The target is a glutaredoxin family protein.

Target sequence: MPTKEHKITIYSTQNCPYCVMLKDYLKEKGFKYTDIDVSKDHKKAEEMIEKSGQMGVPVADIDGQIVIGFDKVKVKKILGIN

Starting nanobody, numbered sequentially along its chain: QVQLVETGGGLVQAGGSLRLSCAASGNISSLNSTGWYRQAPGKQRELVAAIFSGGITLYADSVQGRFTISRDNAKNAVYLQMNSLTPEDTAVYFCNANLYTDGEGPKIDNYWGQGTQVTVSS

This is the structural model for those sequences.
Amino acid sequence: MPTKEHKITIYSTQNCPYCVMLKDYLKEKGFKYTDIDVSKDHKKAEEMIEKSGQMGVPVADIDGQIVIGFDKVKVKKILGIN
Amino acid sequence: QVQLVETGGGLVQAGGSLRLSCAASGNISSLNSTGWYRQAPGKQRELVAAIFSGGITLYADSVQGRFTISRDNAKNAVYLQMNSLTPEDTAVYFCNANLYTDGEGPKIDNYWGQGTQVTVSS
């Protein structure tokens, strides 16, 4: 069986420290992600709002599971990180 | 606990202007983003404008160039200046705020105002 891969999308803006922290944490743990700057695309901002129910950043979509903010406990749980 | 109160709605003729205000009660020092949504009868709520913690703004295409979102941190207030109004802008306008929480990796709490009616007559 192939190792499990994750589909991770991060909705973020520039000048967002917790967006940077989340992305750095994922890189540190060896996960790849797609980064979407929602301030440059109203349709992507609406996509984030539809998924999360709110407009704050960051928002992570991890295999369809929505994590609002840099919720490290929830990210660890979903990704199986100790 | 944060409460948001909108003011400034009302009846205005097409081509006119209104300024919406949203005052926050409670501590908003950890503010992530704020914005305005609107909902017209029979339609889904849509994002009108947002301002993020870094001062970056975003507008719906339909309001770009006519509406301006701004924030006054000293007053804990968010404003929406609405110019060149048309009947299509008629809706209930809702203030929204998102705040980081304390903890291991901050979460976001989401708050809504009760809404203020804007009616634009032709």

All structures and effects on binding described here come from computation, and none has been measured.

## Candidate 1: Ser33 to Arg

The binder's Ser33, in CDR1, grazes the target's loop residues Met55 and Gly56. What happens when it becomes a long, positively charged Arg?

Result: Computed binding goes down sharply, and the complex cannot be modelled with confidence. Arg may be too large to fit so close to this loop. The starting design is kept.

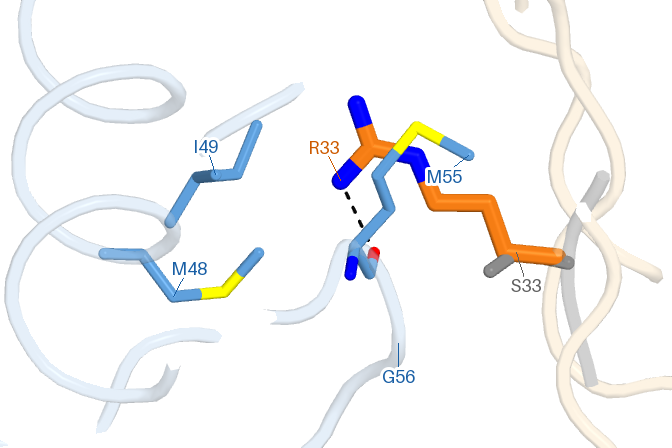
Ser33 to Arg near target Met48, Ile49, Met55 and Gly56, with the old side chain gray, the new one orange and target residues blue. Only one of the repeated predictions is pictured each time, with dashes for its possible hydrogen bonds; the text counts only contacts that most of the models share.

## Candidate 2: Asn32 to Tyr

Next door in CDR1, Asn32 rests against target Gly56 and hydrogen-bonds to the backbone of target Val57. How does Tyr compare?

Result: Predicted binding is weaker, and no reliable binding geometry emerges. The bulky ring probably cannot reproduce the short amide's hydrogen bond.

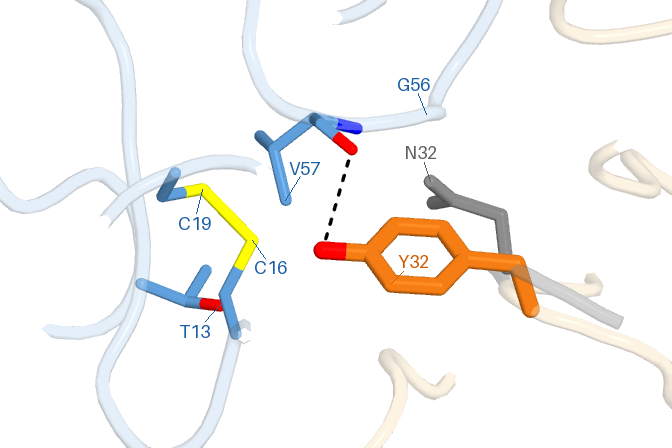
Asn32 to Tyr near target Thr13, Cys16, Cys19, Gly56 and Val57.

## Candidate 3: Gly35 to Leu, Leu58 to Asn

The binder's Gly35, in CDR1, brushes target Met55, while its Leu58, in CDR2, leans on the target's helical His42. What follows from making them Leu and Asn, respectively?

Result: The pair scores below the best design so far, with an uncertain pose. Crowding at binder position 35 or lost nonpolar contact at 58 could be responsible.

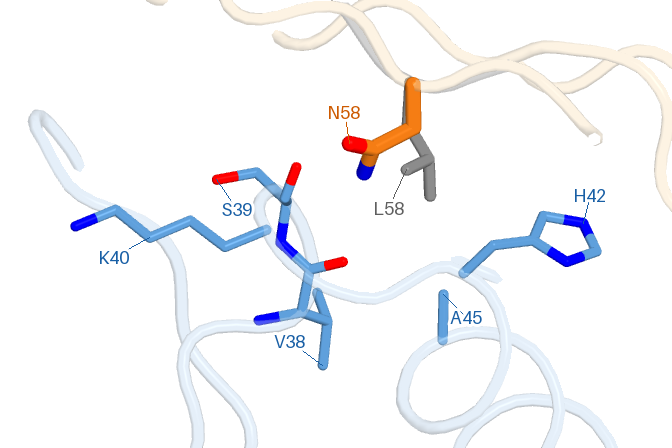
Leu58 to Asn, overlaid on the earlier design's pose, near target Val38, Ser39, Lys40, His42 and Ala45.

## Candidate 4: Asn32 to Asp

Asp has nearly the shape of Asn but carries a negative charge. How does it fare in place of binder Asn32, which contacts target Gly56 and the Val57 backbone?

Result: Computed binding goes down, and the binder's placement is unreliable. Unlike Asn, a charged Asp side chain cannot donate a hydrogen bond, which may be what this backbone needs.

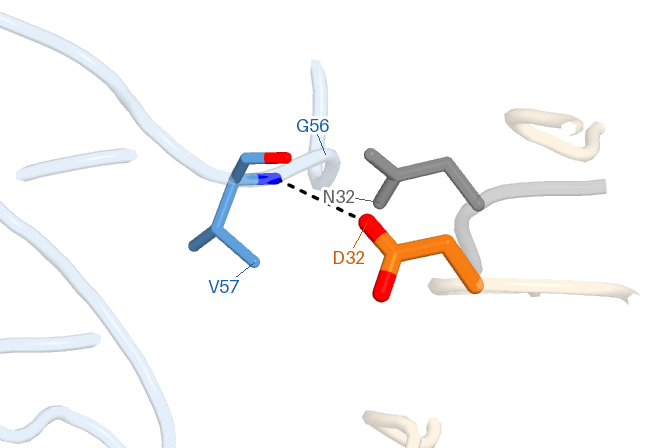
Asn32 to Asp beside target Gly56 and Val57.

## Candidate 5: Asn96 to Trp

In CDR3, the binder's Asn96 lies against target Met55. What does a large aromatic Trp do here?

Result: This candidate scores below the best design so far and yields no trustworthy pose. Trp can pair well with methionine, but there may be too little room for it.

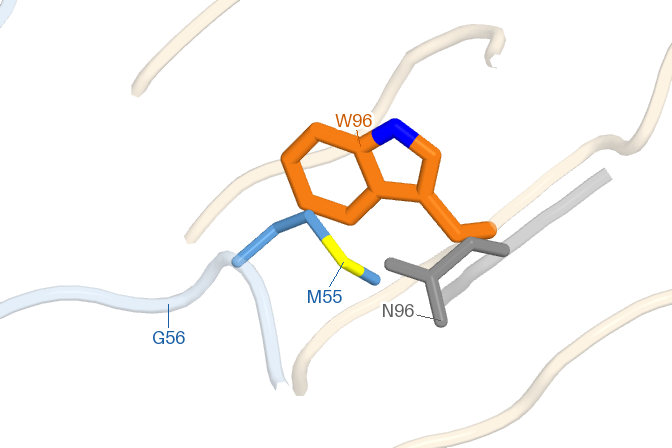
Asn96 to Trp beside target Met55 and Gly56.

## Candidate 6: Gly105 to Thr

Further along CDR3, Gly105 makes only glancing contact with target Phe70, Asp71 and Lys72. What is the effect of a small, branched Thr?

Result: Predicted binding is stronger. Thr105 settles against target Phe70 and Lys72, and binder Asn98 gains contact with target Met55. The added side chain likely fills vacant space and may steady the loop. This becomes the best design so far.

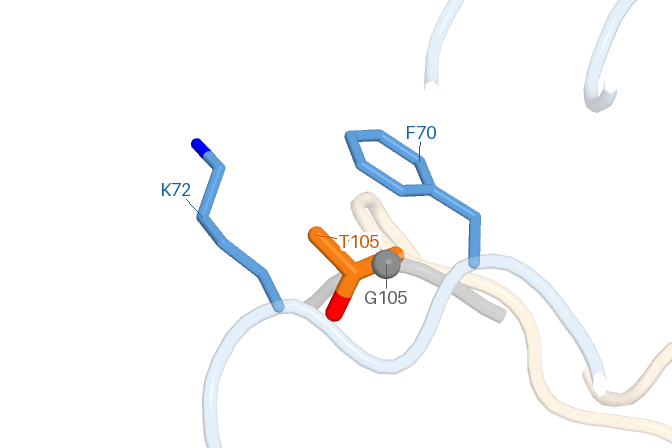
Gly105 to Thr beside target Phe70 and Lys72.

## Candidate 7: Tyr59 to Phe

The binder's Tyr59, in CDR2, only skims target His42. Does it matter if a mutation to Phe removes its hydroxyl?

Result: Computed binding is essentially unchanged. Phe59 has the same faint contact, suggesting that the hydroxyl contributes little. The mutation is not carried forward.

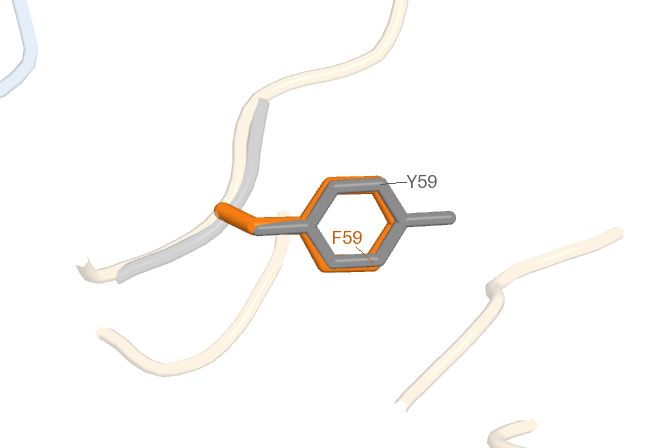
Tyr59 to Phe, with no target residue near enough to be drawn.

## Candidate 8: Ser33 to Tyr

In the best design so far, binder Ser33 hydrogen-bonds to the backbone of target Met55. How does Tyr, with its hydroxyl on a ring, perform there?

Result: Predicted binding is much weaker, and the pose is in doubt. Tyr probably holds its hydroxyl too far out and, like Arg, needs more space than is available.

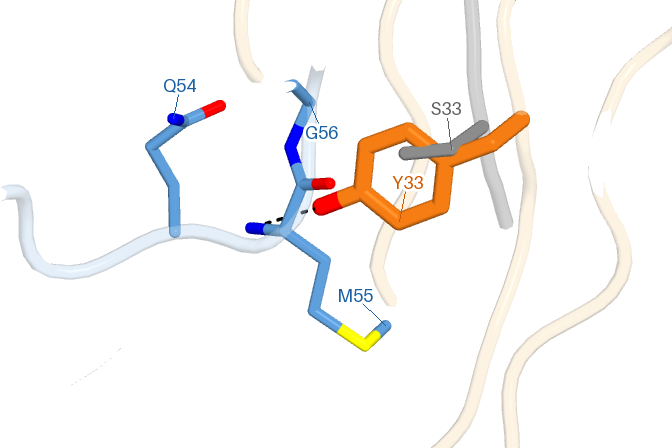
Ser33 to Tyr beside target Gln54, Met55 and Gly56.

## Candidate 9: Asn32 to Met

What happens when flexible, nonpolar Met replaces binder Asn32, the partner of target Gly56 and the Val57 backbone?

Result: Computed binding goes down. Met32 keeps no consistent contact with the target. Together with the Tyr and Asp results, this suggests the position needs both the compact shape and the hydrogen-bond donor of Asn.

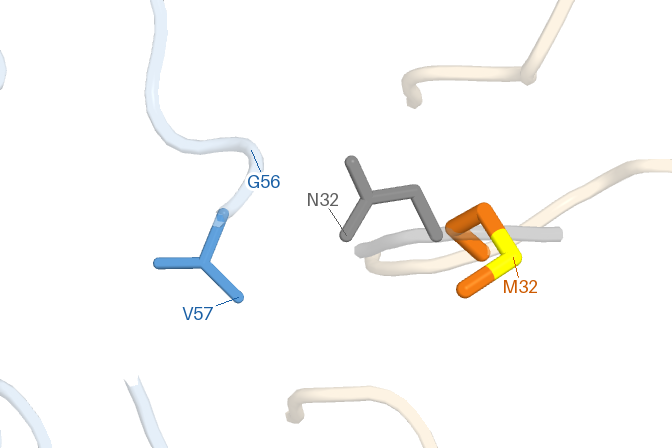
Asn32 to Met beside target Gly56 and Val57.

## Candidate 10: Ser33 to Tyr, Gly35 to Asn

The binder's Ser33 bonds to the backbone of target Met55, and its Gly35 lightly touches the same residue. How do Tyr33 and Asn35 behave together?

Result: They score far below the best design so far, without a dependable pose. Tyr33 alone already causes a large drop, so all that can be said of Asn35 is that it brings no rescue.

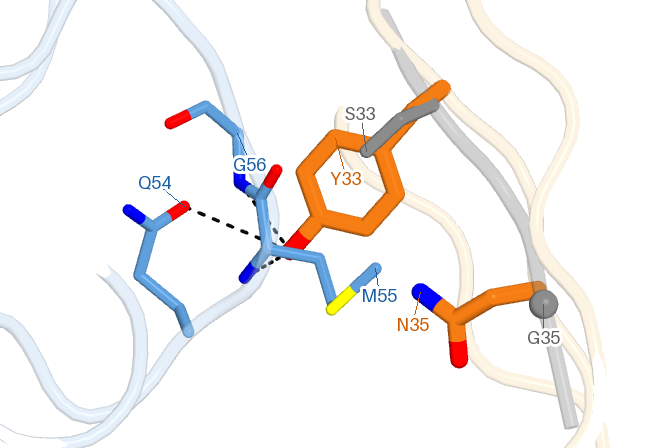
Ser33 to Tyr and Gly35 to Asn near target Gln54, Met55 and Gly56.

## Candidate 11: Thr105 to Asp

The binder's Thr105 sits against target Phe70 and the positively charged Lys72. What does a negatively charged Asp change?

Result: Predicted binding is weaker. Asp105 forms a salt bridge with target Lys72 but loses contact with Phe70. An exposed charge pair often adds little because water competes for both partners, and it may not repay the lost aromatic contact.

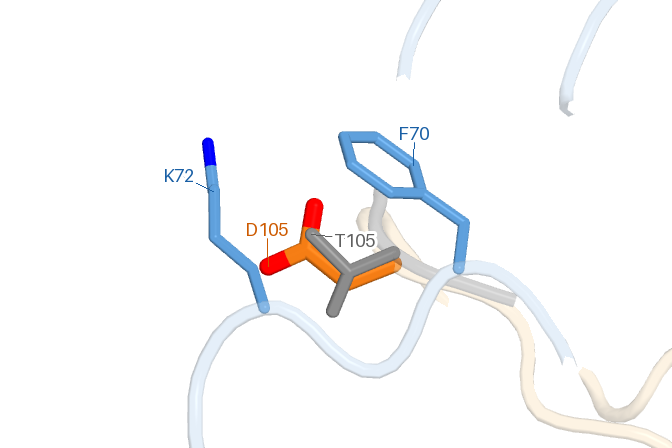
Thr105 to Asp beside target Phe70 and Lys72.

## Candidate 12: Ser53 to Asn, Asn98 to Val

In CDR2, Ser53 skirts the target stretch from Thr13 to Pro17. In CDR3, Asn98 contacts target Met55 and Gly56. What comes of pairing Asn53 with Val98?

Result: Computed binding goes down. Asn53 remains peripheral, and Val98 keeps the contacts of Asn98. Binder Asn110 gains a hydrogen bond to target Gln54, while the framework's Tyr37 leaves target Ile49. These shifts do not clearly explain the drop or assign it to either mutation.

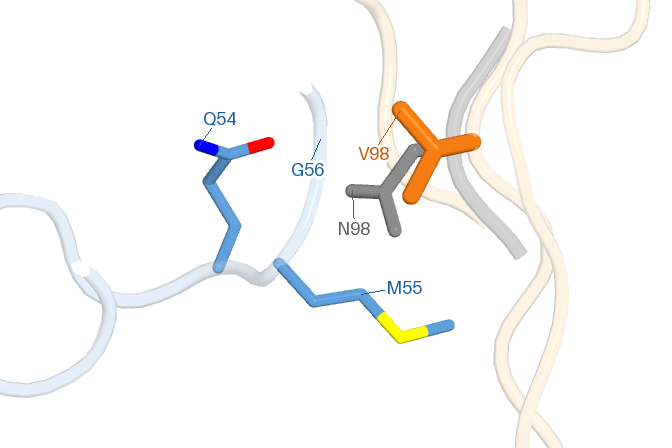
Asn98 to Val beside target Gln54, Met55 and Gly56.

## Candidate 13: Asn110 to Ile

Late in CDR3, Asn110 lies against target Gln54. How does hydrophobic Ile do in its place?

Result: The candidate scores below the best design so far. Ile110 still touches Gln54, and binder Ala50 meets target Met55, but binder Phe52 and Asn98 lose contact with target Ser39 and Met55, respectively. A polar side chain probably suits the glutamine better.

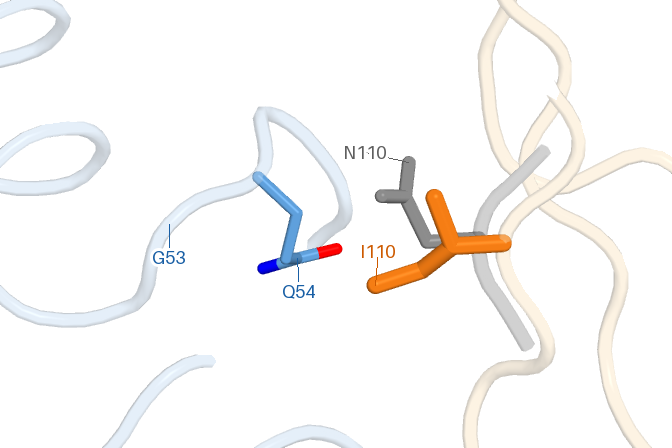
Asn110 to Ile beside target Gly53 and Gln54.

## Candidate 14: Phe52 to Tyr

The ring of Phe52, in CDR2, contacts target Thr13, Val38 and Ser39. What difference does the added hydroxyl of Tyr make?

Result: Computed binding goes up substantially. Tyr52 keeps target Thr13, trades Val38 and Ser39 for Val57, and hydrogen-bonds to the Met55 backbone. That bond likely anchors the ring, supplying a polar partner that Phe cannot.

The surroundings adjust too. Binder Ala50 contacts target Met55, the backbone of binder Gly54 bonds to target Asn15, and binder Asn110 bonds to target Gln54. Binder Asn96 and Asn98 lose their contacts with the Met55 loop. This is now the best design so far.

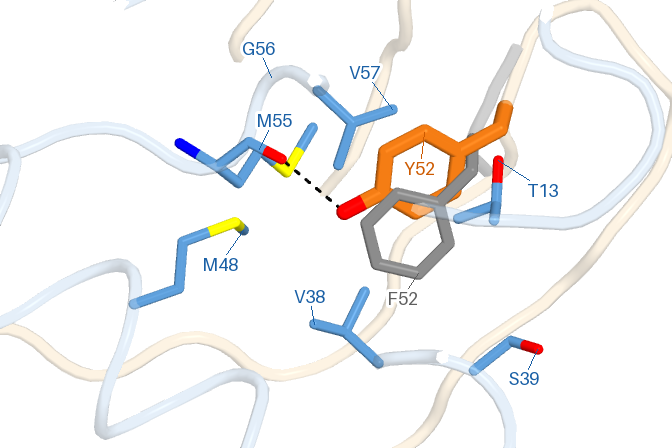
Phe52 to Tyr among target Thr13, Val38, Ser39, Met48, Met55, Gly56 and Val57.

## Candidate 15: Ile56 to Leu

The binder's Ile56, in CDR2, rests on target Gln14. What happens with Leu, which is the same size but branches differently?

Result: Predicted binding is weaker. Leu56 touches both Gln14 and target Ser39, and binder Ser33 moves against target Met55. However, binder Tyr37 loses Met55, and binder Gly54 loses its bond to target Asn15. The branching of Ile may help hold CDR2 in place for that bond.

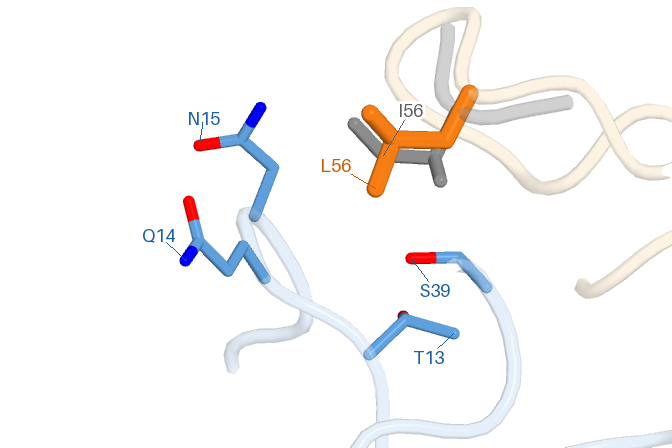
Ile56 to Leu near target Thr13, Gln14, Asn15 and Ser39.

## Candidate 16: Thr34 to Met, Pro106 to Ile

In CDR1, Thr34 grazes target Met55. In CDR3, Pro106 lies against target Tyr18 and Phe70, and its backbone hydrogen-bonds to that of Phe70. How do Met34 and Ile106 fare together?

Result: They score above the best design so far and are both carried forward. Met34 still hardly touches the target, and Ile106 retains the contacts of Pro, including the backbone bond. Binder Thr105 shifts from target Phe70 and Lys72 to Asp71 and Val73, while binder Lys107 leaves Asp71. Ile may fit the aromatic pair better, or Met may support the binder's fold, but neither mutation is tested alone.

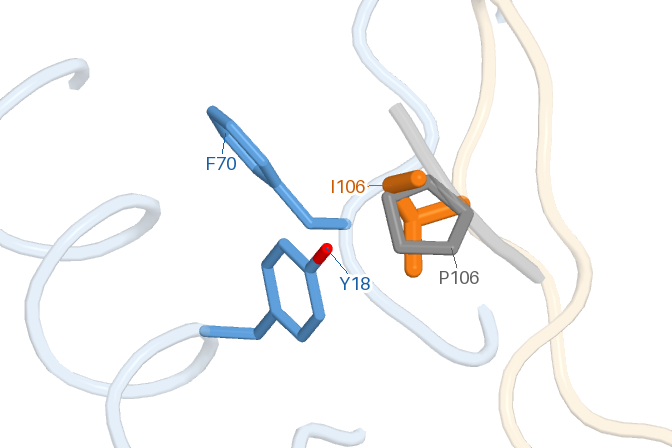
Pro106 to Ile beside target Tyr18 and Phe70.

## Candidate 17: Ser33 to Met

Binder Ser33 now lightly touches target Met55 and Gly56. What does an unbranched, nonpolar Met do here?

Result: Computed binding goes down steeply. Met33 and binder Leu47 contact target Met55, binder Asn98 bonds to target Gln54, and binder Lys107 regains target Asp71. Yet binder Asn32 and Leu58 lose contact with target Gly56 and His42, respectively. As with Arg and Tyr, the extra bulk probably disturbs a close fit.

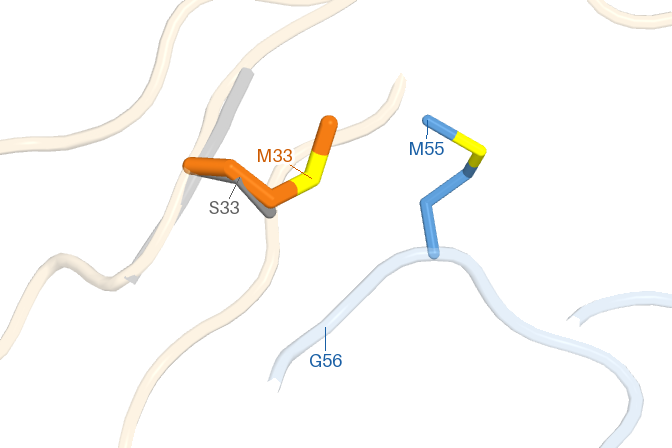
Ser33 to Met beside target Met55 and Gly56.

## Candidate 18: Gly35 to Met, Thr105 to His

The binder's Gly35 brushes target Met55, and its Thr105 contacts target Asp71 and Val73. What is the effect of enlarging them to Met and His, respectively?

Result: Predicted binding is much weaker. Met35 presses against target Met55, while His105 keeps only Val73. Binder Leu47, Asn98 and Lys107 gain contacts, but binder Ala50, Gly54 and Leu58 part from target Met55, Asn15 and Ala45, respectively. Crowding near Met55 may displace CDR2, though His105 could share the blame.

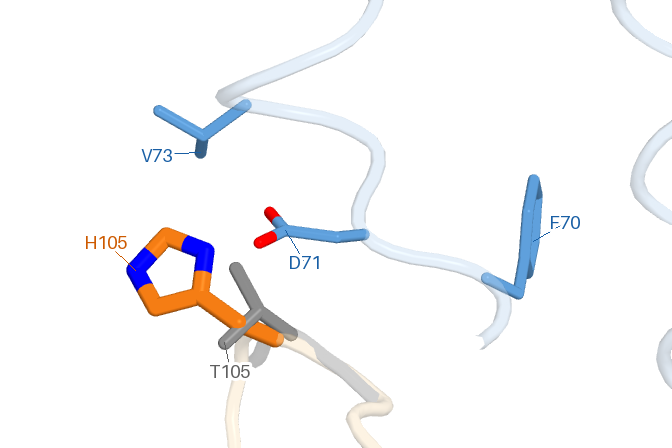
Thr105 to His near target Phe70, Asp71 and Val73.

## What the target wants

The best design overall is candidate 16, carrying Thr34 to Met, Phe52 to Tyr, Gly105 to Thr and Pro106 to Ile. Its predicted binding is much stronger than that of the starting design, and its interface is modelled with confidence.

Final sequence: QVQLVETGGGLVQAGGSLRLSCAASGNISSLNSMGWYRQAPGKQRELVAAIYSGGITLYADSVQGRFTISRDNAKNAVYLQMNSLTPEDTAVYFCNANLYTDGETIKIDNYWGQGTQVTVSS

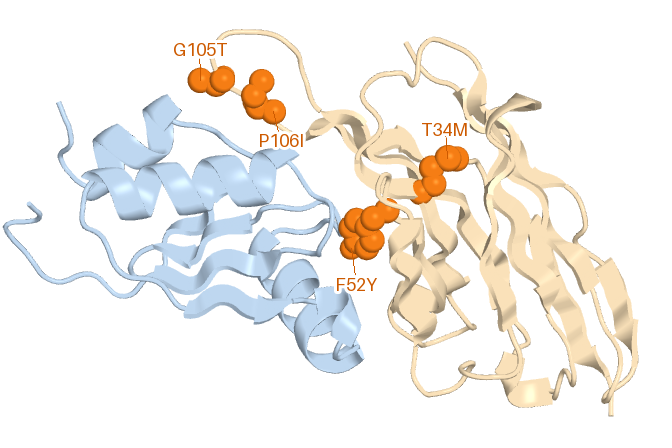
The final complex, with the target pale blue, the binder pale orange and side chains that differ from the start as orange spheres.

The predictions favor a binder that hydrogen-bonds to the backbone of the target loop from Met55 to Val57. Binder Tyr52, the source of the largest gain, bonds to Met55, while binder Asn32 and Tyr100 bond to Val57. Binder Tyr37, Ala50 and Ile108 add nonpolar contact around this loop, and a polar Asn at binder position 110 suits target Gln54.

On one flank, the models favor a hydrophobic residue at binder position 106 against target Tyr18 and Phe70, with a small, neutral Thr at 105. On the other, Ile is preferred to Leu at binder position 56, beside target Gln14, while binder Leu47, Leu58 and Ala60 cover the helical surface around target His42 and Ile49.

The predictions argue against replacing binder Asn32, enlarging Ser33, putting Trp at 96 or trading Thr105 for a charged Asp. Keeping Gly35 also looks prudent, although it is only ever changed alongside another residue. Near target Met55, a well-placed hydrogen bond appears to be worth more than added bulk.